The target was a protein of the VOC (vicinal oxygen chelate) family from Bacillota, possibly a single domain of it. Its binding site combined a largely hydrophobic surface of strands and a short helix with surrounding loops that carried charged side chains.

Target sequence: MNIHHIGYLVKRLEKAAAAFEALGYGREGDVTRDELRGIDILFLEKDGYRIELVSPYRPDSVVSGLLKTHKNAPYHICYGSGDFAADLAALEGGGYLRMGDPQAAPAIGGRRVVFLMHPAMGMIEVLEEKVPEEKGKAV

Starting binder, a helical miniprotein of 94 residues: NLKKEFKEVKKELKKARKKAHKKFKKKSGGDDDEDKEMMKVLKEFRSTAKKIIKKFRKKAEKKGNDDDKKKYTKLINMLQEYAIAEANELYLSR

Backbone model:
């Protein structure tokens, strides 16, 4: 698996973006609103490293509680997977807990992501970078 | 209505996290045991969250029309994401 991004939870998206830009990060695309999760997302990139800035836009956002206890900080690393089933099985065999079913992420073109947790390091995200083409299943 | 039940399910998930956090604090004694106890409470929370969300899904599926189906599928997906965030809060608040 390849590193895709570091998820970085922030209270104020544009203030945090300006702080990263002062370090030489550039914006990678526009702010994307993820209505499922109640968050705004902005990707920043520098030297092959990608930061996913995440900020709640509504009080019932999935991250509003976390922001209260984990202010302005990274909260996961995302890895791109070329073989989603095999990589998830290997991670679970290595002591990671899968925390749900894969779900689409609008900020990355609707590709599926899944979160896992390991007590020694915290939360990771796995992104399905290649979706196998399945012929003969129109519905 | 589904919005009221959705709010109640979010409260149930938060209560489950708080209960798991108290259990972790009660049993955590040393640095080496901390990771083992955290794994245990994360597994318990994951199992409890699945049951809570499954109960909501069963109630919502009794509606049966296409508009309600799309609505409750979105709400179920939101609850799954909320449960993931609650699990991370459990971990980070250790």
């Amino acid at each position: 698996m390849n590193i895709h991004h570091i998820g970085y939870l922030v209270k104020r998206l544009e203030k945090a973006a300006a702080a990263f830009e002062a370090l030489g990060y550039g914006r990678e695309g526009d702010v994307t609103r993820d209505e499922l999760r109640g968050i705004d997302i902005l990707f920043l990139e520098k030297d092959g490293y990608r930061i996913e800035l995440v900020s709640p836009y509504r009080p019932d956002s999935v991250v509003s509680g976390l922001l209260k206890t984990h202010k302005n900080a990274p909260y996961h690393i995302c890895y791109g997977s070329g073989d989603f089933a095999a990589d998830l099985a290997a991670l679970e065999g290595g002591g990671y807990l899968r925390m749900g079913d894969p779900q689409a992420a609008p900020a990355i073109g609707g590709r599926r992501v899944v979160f896992l947790m390991h007590p020694a390091m915290g939360m990771i995200e796995v992104l399905e970078e290649k979706v196998p083409e399945e012929k003969g299943k129109a519905v | 209505n589904l919005k009221k039940e959705f709010k109640e399910v979010k409260k149930e998930l938060k209560k489950a996290r708080k209960k798991a956090h108290k259990k972790f604090k009660k049993k955590s004694g040393g640095d080496d045991d901390e990771d083992k106890e955290m794994m245990k409470v994360l597994k318990e929370f994951r199992s409890t969250a699945k049951k809570i969300i499954k109960k909501f899904r069963k109630k919502a599926e009794k509606k049966g029309n296409d508009d309600d189906k799309k609505k409750y599928t979105k709400l179920i997906n939101m609850l799954q994401e909320y449960a993931i965030a609650e699990a991370n809060e459990l971990y980070l608040s250790r």

The binder's second helix lay against target L97, M99 and P119, while its third ran from target L36 and R37, past V62 and F115, to H70. All structures and binding changes were computed predictions, with nothing measured at the bench. Each design added mutations to the incumbent, the best binder so far, and was compared with it. Mutated residues below belong to the binder, and their contact partners to the target.

The first design combined Q80N, I84L and E89V in the third helix. Q80 had hydrogen bonded to target Q103, I84 had rested on M99 and F115, and E89 on L66. The set was predicted to weaken binding sharply. Leucine added M123 and valine kept L66, but the shorter N80 only grazed Q103, and binder K74 lost its salt bridge to target E35. Lost polar contacts may have outweighed the extra packing.

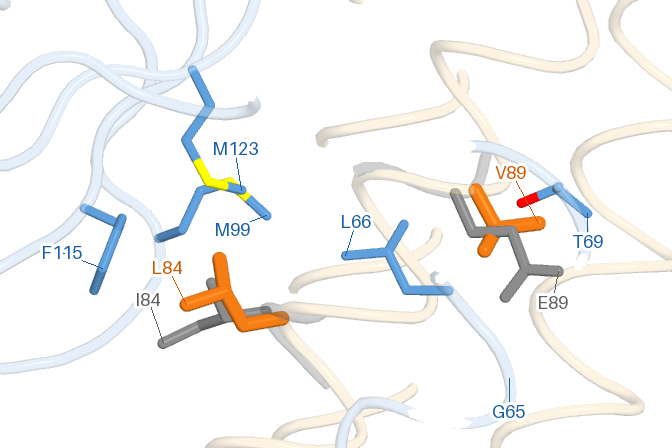
I84L and E89V are shown near target L66, M99, F115 and M123, with old side chains gray, new ones orange and target residues blue. The close-ups each come from a single predicted structure, whose polar contacts are dashed; the text counts only contacts that most of the models share.

Next came K74E, Y82A and E89L, at residues that had paired with target E35, touched V62 and touched L66, respectively. This design ranked far lower. A82 still met V62 and L89 added G65, but the charge reversal removed the salt bridge, a plausible cost beside an acidic loop.

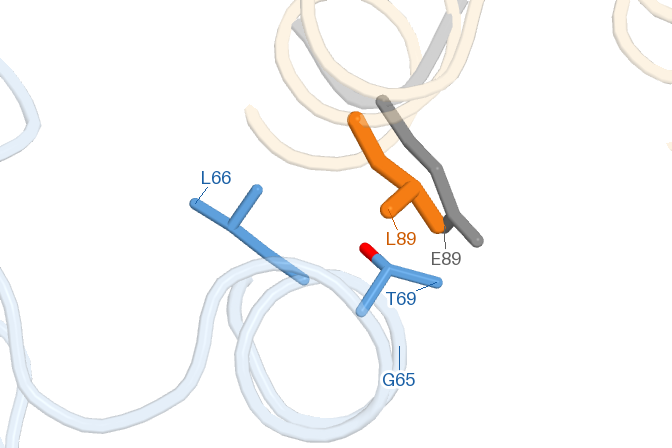
E89L is shown beside target G65, L66 and T69.

M38V, N77Q and N88Q altered contacts with target P119, with L36 and Q103, and with M123, in that order. Predicted binding was essentially unchanged, and the incumbent stayed. V38 kept P119 and Q77 kept only L36, while Q88 reached L66 and hydrogen bonded to the Y75 backbone. Gains and losses perhaps cancelled.

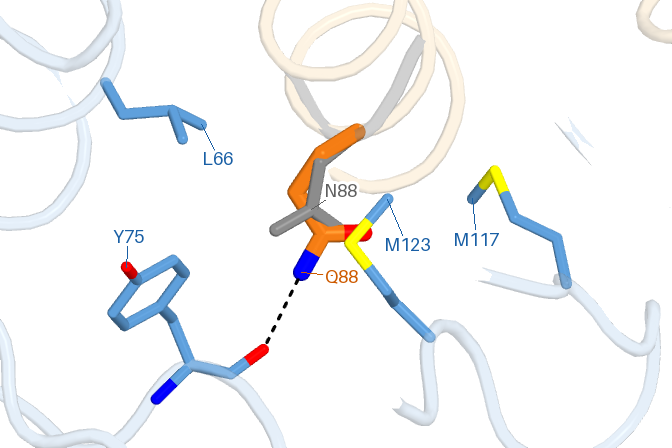
N88Q is shown among target L66, Y75, M117 and M123.

L42M, E81K and I84F were tried together. L42 had touched target M117 and I84 had touched M99 and F115, while E81 had contacted L36, hydrogen bonded to Q103 and formed a salt bridge with R37. The mutations were predicted to diminish binding greatly. No reliable bound arrangement emerged, so repulsion between lysine and R37, or crowding by phenylalanine, remained conjecture.

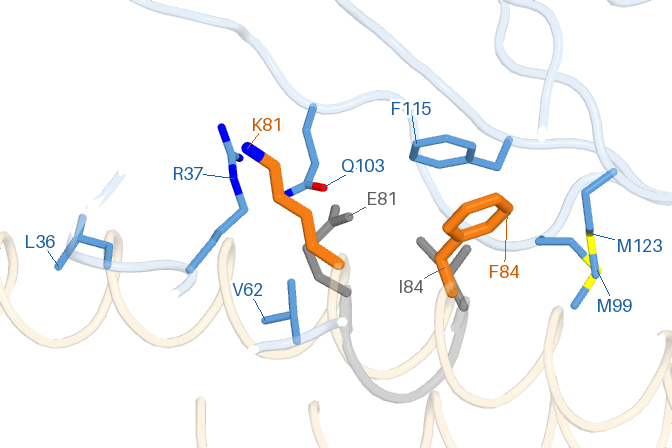
E81K and I84F are shown with target R37, M99, Q103 and F115.

In the design with N77S, Y82V and N88M, the original residues had met target L36 and Q103, V62, and M123, respectively. It ranked lower. Serine still bonded to Q103 and methionine spread over F115, M117 and M123, but V82 had no lasting partner. Binder M38 and Y91 also let go of target P119, so the local gain may have cost contact elsewhere.

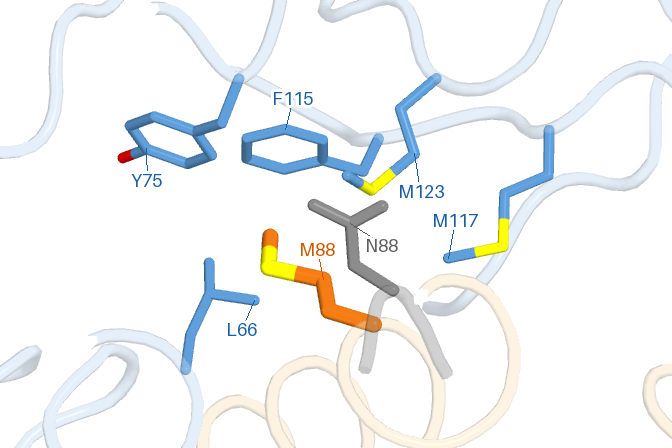
N88M is shown against target F115, M117 and M123.

D35E and Y91F both changed residues lying on target P119. Y91 had also covered M117 and G122 and hydrogen bonded to the P119 and G122 backbone. The pair ranked level with the incumbent and was not kept. Binder E35 shifted to A120, while F91 lost the hydrogen bonds but kept the packing and added M121, suggesting that the ring mattered more than its hydroxyl.

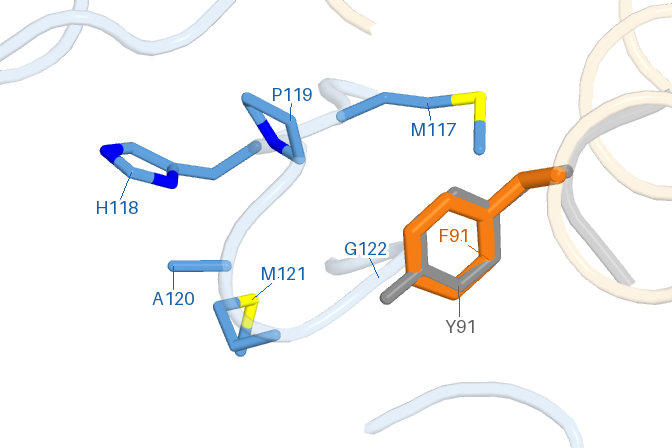
Y91F is shown beside target M117, P119, M121 and G122.

L42V, Q80V and E81S shortened the side chains that had touched target M117, bonded to Q103 and paired with R37. A large drop in binding was predicted. V42 moved to L97 and M99, V80 merely leaned on Q103, and S81 retained only L36. Losing the salt bridge and the hydrogen bonds to Q103 was a likely cause.

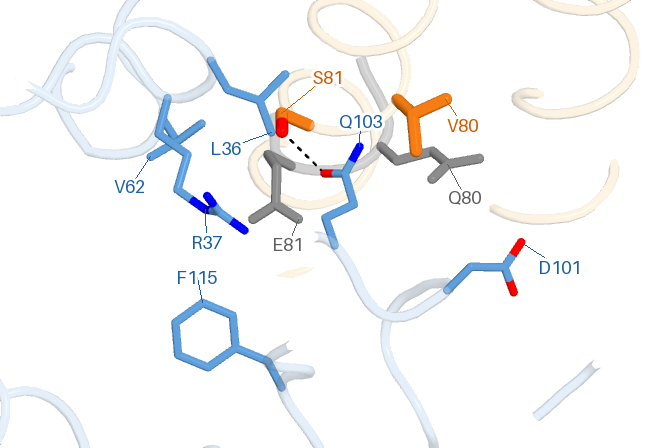
E81S and Q80V are shown near target L36, R37 and Q103.

Another design carried M39E, I84M and E89V. M39 had lain on target L97 and P119, I84 on M99 and F115, and E89 on L66. It was predicted to weaken binding. M84 added G100 and V89 kept L66, but E39 left L97, possibly because a carboxylate suited that greasy patch poorly.

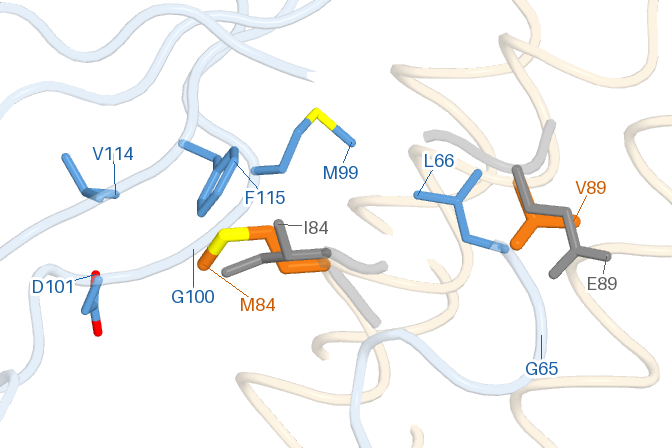
I84M and E89V are shown with target L66, M99, G100 and F115.

N77M and L92N swapped polar and nonpolar character at residues touching target L36 and Q103, and L66 and H70. The ranking barely moved, leaving the incumbent in place. Both new residues kept their partners. The hydrogen bond from position 77 to Q103 used the binder's backbone, which probably explained its survival.

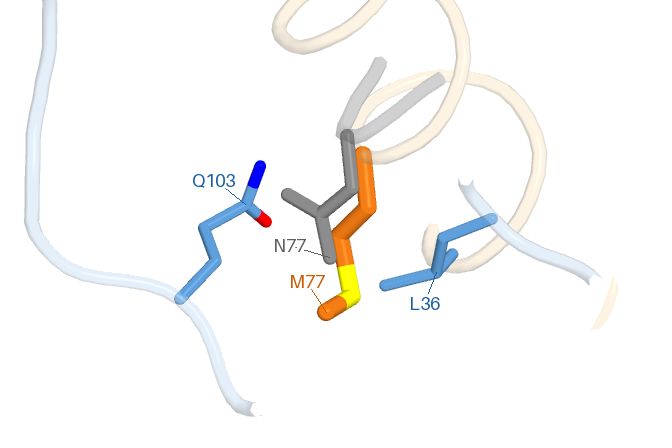
N77M is shown between target L36 and Q103.

E81D, I84D and A87S affected the salt bridge to target R37, the packing on M99 and F115, and a faint contact with M99 and M117. The design ranked far below the incumbent and gave no trustworthy model of the complex. Burying aspartate against hydrophobic residues is generally costly, though its share here could not be separated.

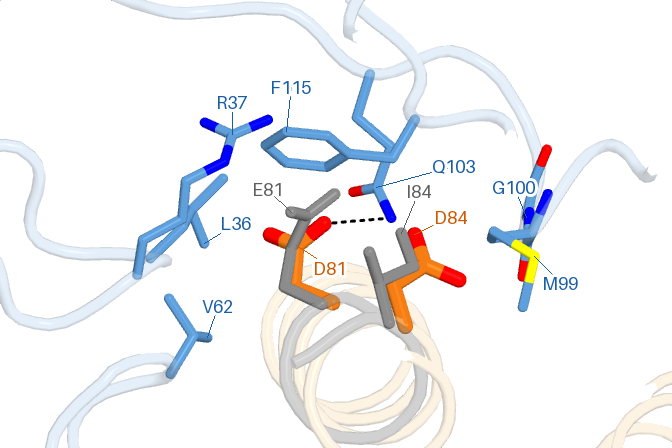
E81D and I84D are shown near target R37, M99 and F115.

M39R, K43E and Y91W came next. M39 had touched target L97 and P119, K43 had touched L97, and Y91 had lain across M117, P119 and G122. The combination was predicted to boost binding and became the incumbent. R39 hydrogen bonded to the G95 backbone, and both it and E43 contacted L97. Tryptophan added M121 while keeping a hydrogen bond to the P119 backbone. Its broad ring and polar NH plausibly suited this loop, but the credit belonged to the set.

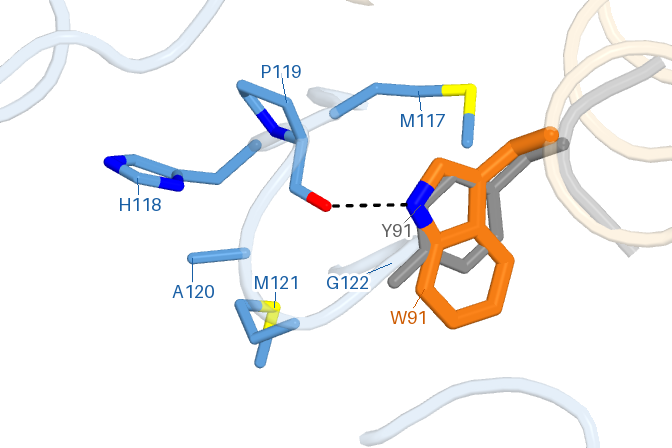
Y91W is shown against target M117, P119, M121 and G122.

On this background, D35E, R39Q and I84A changed residues contacting target P119 and A120, G95 and L97, and M99 and F115. Predicted binding held steady, and none was adopted. Binder E35 kept its partners, Q39 gave up the G95 hydrogen bond and settled on P119, and A84 touched only F115. The large side chain at 84 appeared dispensable.

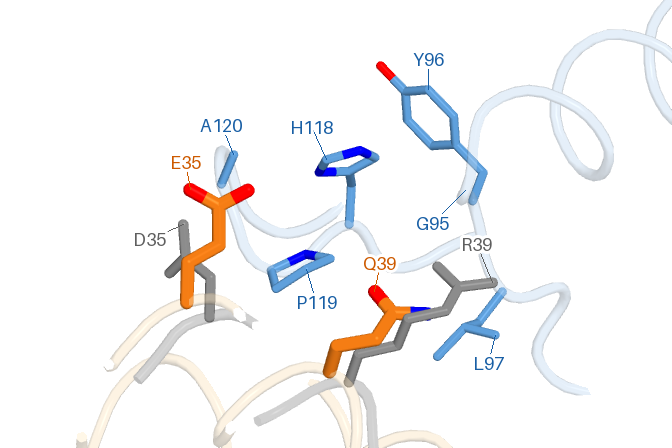
R39Q and D35E are shown near target G95, L97, P119 and A120.

Q80N, E81D and R94F followed. Q80 had now only brushed target D101 and Q103, E81 had touched L36 and paired with R37, and R94 had no regular partner. These mutations were predicted to diminish binding severely. N80 barely reached Q103 and F94 found no partner. D81 kept the salt bridge but traded L36 for V62, hinting that reach mattered as well as charge.

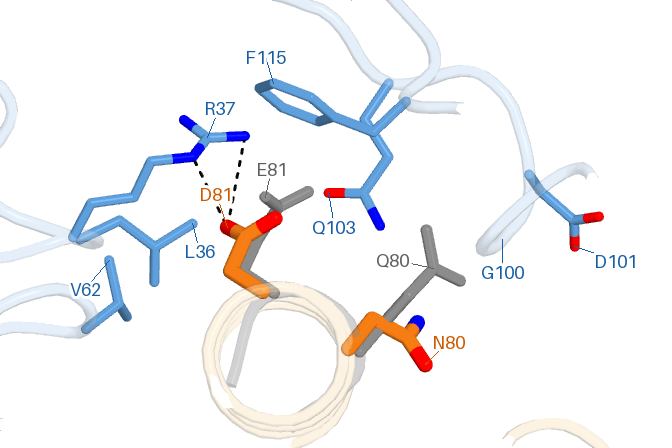
E81D and Q80N are shown with target L36, R37, V62 and Q103.

N88M, E89T and W91Q altered the end of the third helix. N88 had touched target L66 and M123, E89 had hydrogen bonded to T69, and W91 had covered M117, P119, M121 and G122. This design ranked lower. Methionine gained hydrophobic partners, but T89 lost T69, and Q91 packed only against G122 while bonding to the H118 backbone. Losing the aromatic ring probably contributed.

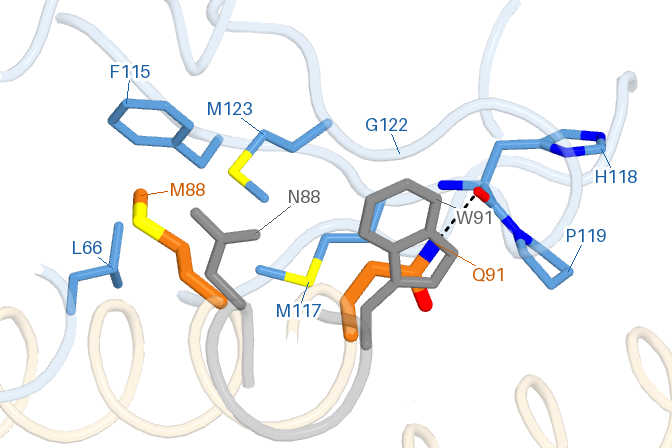
W91Q and N88M are shown among target F115, M117, H118, G122 and M123.

R46K was paired with S93N. R46 had hydrogen bonded to the backbone of target R98 and lain on M99, whereas S93 had made no persistent contact. Weaker binding was predicted. Lysine kept the hydrogen bond but lost M99, and N93 just skimmed T69 and H70. Arginine's longer, flat-ended side chain may have offered packing that lysine could not.

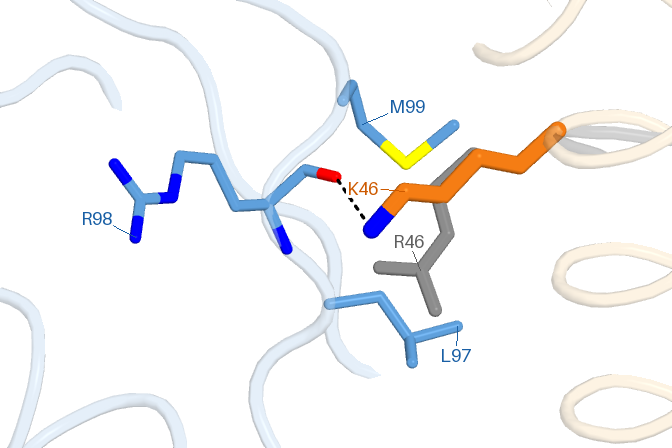
R46K is shown beside target L97, R98 and M99.

D35N, R46G and A85R replaced residues touching target P119 and A120, R98 and M99, and V62. They were predicted to diminish binding. N35 kept its partners, but glycine, which also tends to destabilize helices, lost those of R46. R85 reached F115 while bringing its positive charge close to target R37, another possible penalty.

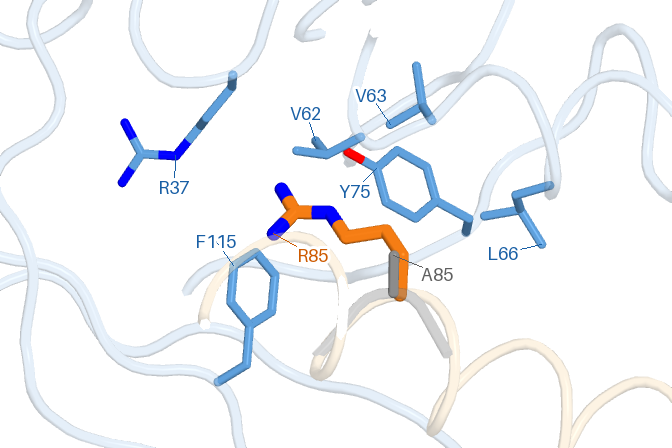
A85R is shown near target R37, V62 and F115.

Y82W and I84D changed a glancing contact with target V62 and the packing on M99 and F115. The pair ranked much lower. Tryptophan lay against D60, while aspartate contacted M99 and G100 and left F115. As in the earlier design with I84D, a charge on this hydrophobic surface was the natural suspect.

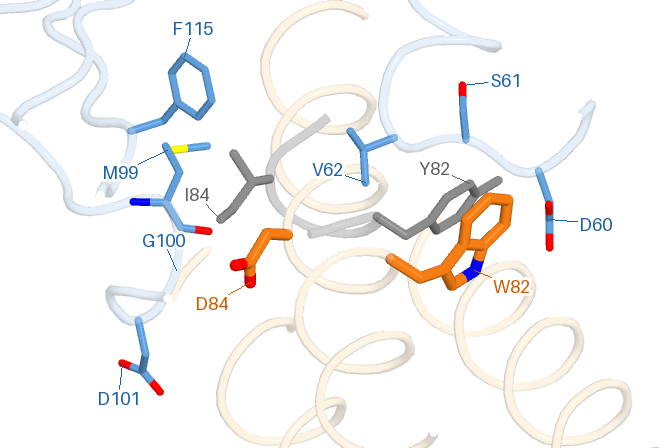
I84D and Y82W are shown with target D60, V62, M99, G100 and F115.

N77Q, M78R and A85M were then combined. N77 had touched target L36 and Q103, M78 had touched L36, and A85 only V62. Predicted to strengthen binding, this design became the incumbent. Q77 kept L36, and R78 hydrogen bonded to the L36 backbone despite nearing target R58. M85 reached V62, V63, Y75, F115 and M123, apparently filling a hydrophobic pocket that alanine had left open, although no design tested it alone.

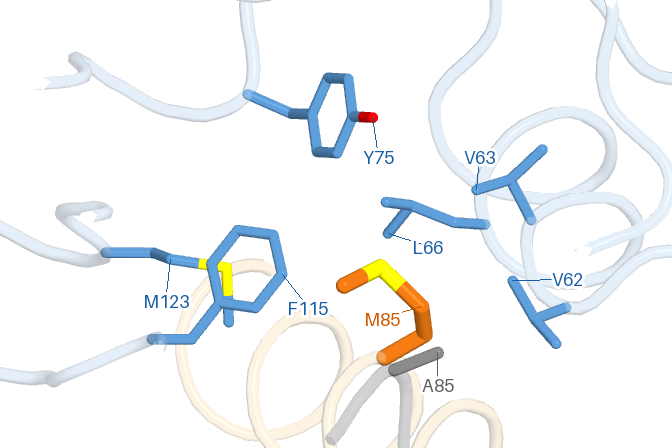
A85M is shown among target V62, V63, Y75, F115 and M123.

D35E and I84A returned, with D35 again lying on target P119 and A120, and I84 on M99 and F115. The design ranked higher and took over as incumbent. Binder E35 kept both partners and A84 kept only F115, while binder L42 gained P119, R46 gained L97 and Q77 hydrogen bonded to Q103. Alanine may have let the helices settle closer. The earlier neutral result had included R39Q and lacked the mutations at 77, 78 and 85, and either difference could have mattered.

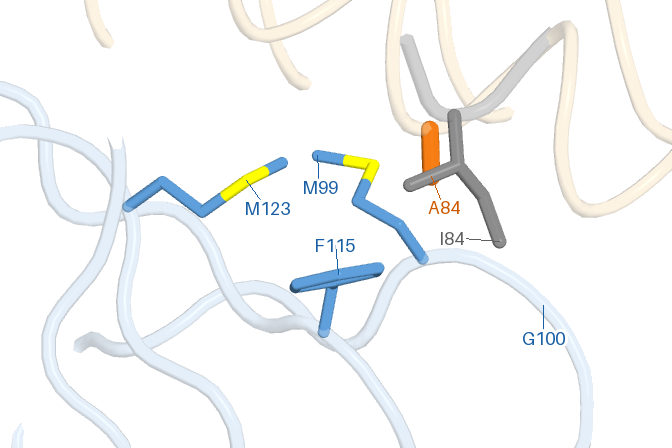
I84A is shown beside target M99, G100, F115 and M123.

This was the best design overall, carrying D35E, M39R, K43E, N77Q, M78R, I84A, A85M and Y91W. It ranked far higher than the starting binder, and its interface was modelled with confidence.

Final binder sequence: NLKKEFKEVKKELKKARKKAHKKFKKKSGGDDDEEKEMRKVLEEFRSTAKKIIKKFRKKAEKKGNDDDKKKYTKLIQRLQEYAAMEANELWLSR

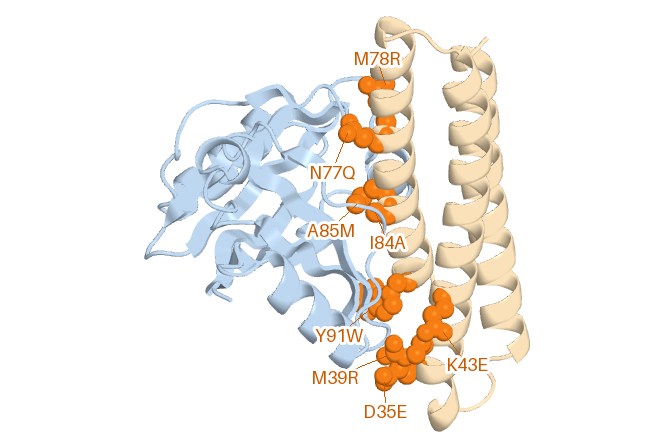
The final complex is shown with the target pale blue, the binder pale orange and the side chains that differ from the start as orange spheres.

Taken together, the predictions favored a hydrophobic center on the binder's third helix: methionine at 85 for the pocket around target V62, Y75 and F115, a small alanine beside it at 84, and an aromatic ring at 91, with tryptophan in the best design, over target M117 and P119. Around this they favored long polar side chains. Binder E81 paired with target R37, K74 with target E35, Q80 bonded to D101 and Q103, and E89 to T69. On the second helix, R39 and R46 reached the target backbone at G95 and R98, and L42 packed against L97 and P119. Binder N88 bonded to the target's Y75 backbone, while position 77 appeared fairly tolerant.

The predictions disfavored designs that shortened E81 or reversed its charge, put aspartate or phenylalanine at 84, brought a positive charge near target R37, removed the ring at 91, or replaced R46, Q80 or E89. Added hydrophobic contacts did not by themselves ensure a higher rank. Since mutations always came in groups, each of these preferences remained an inference.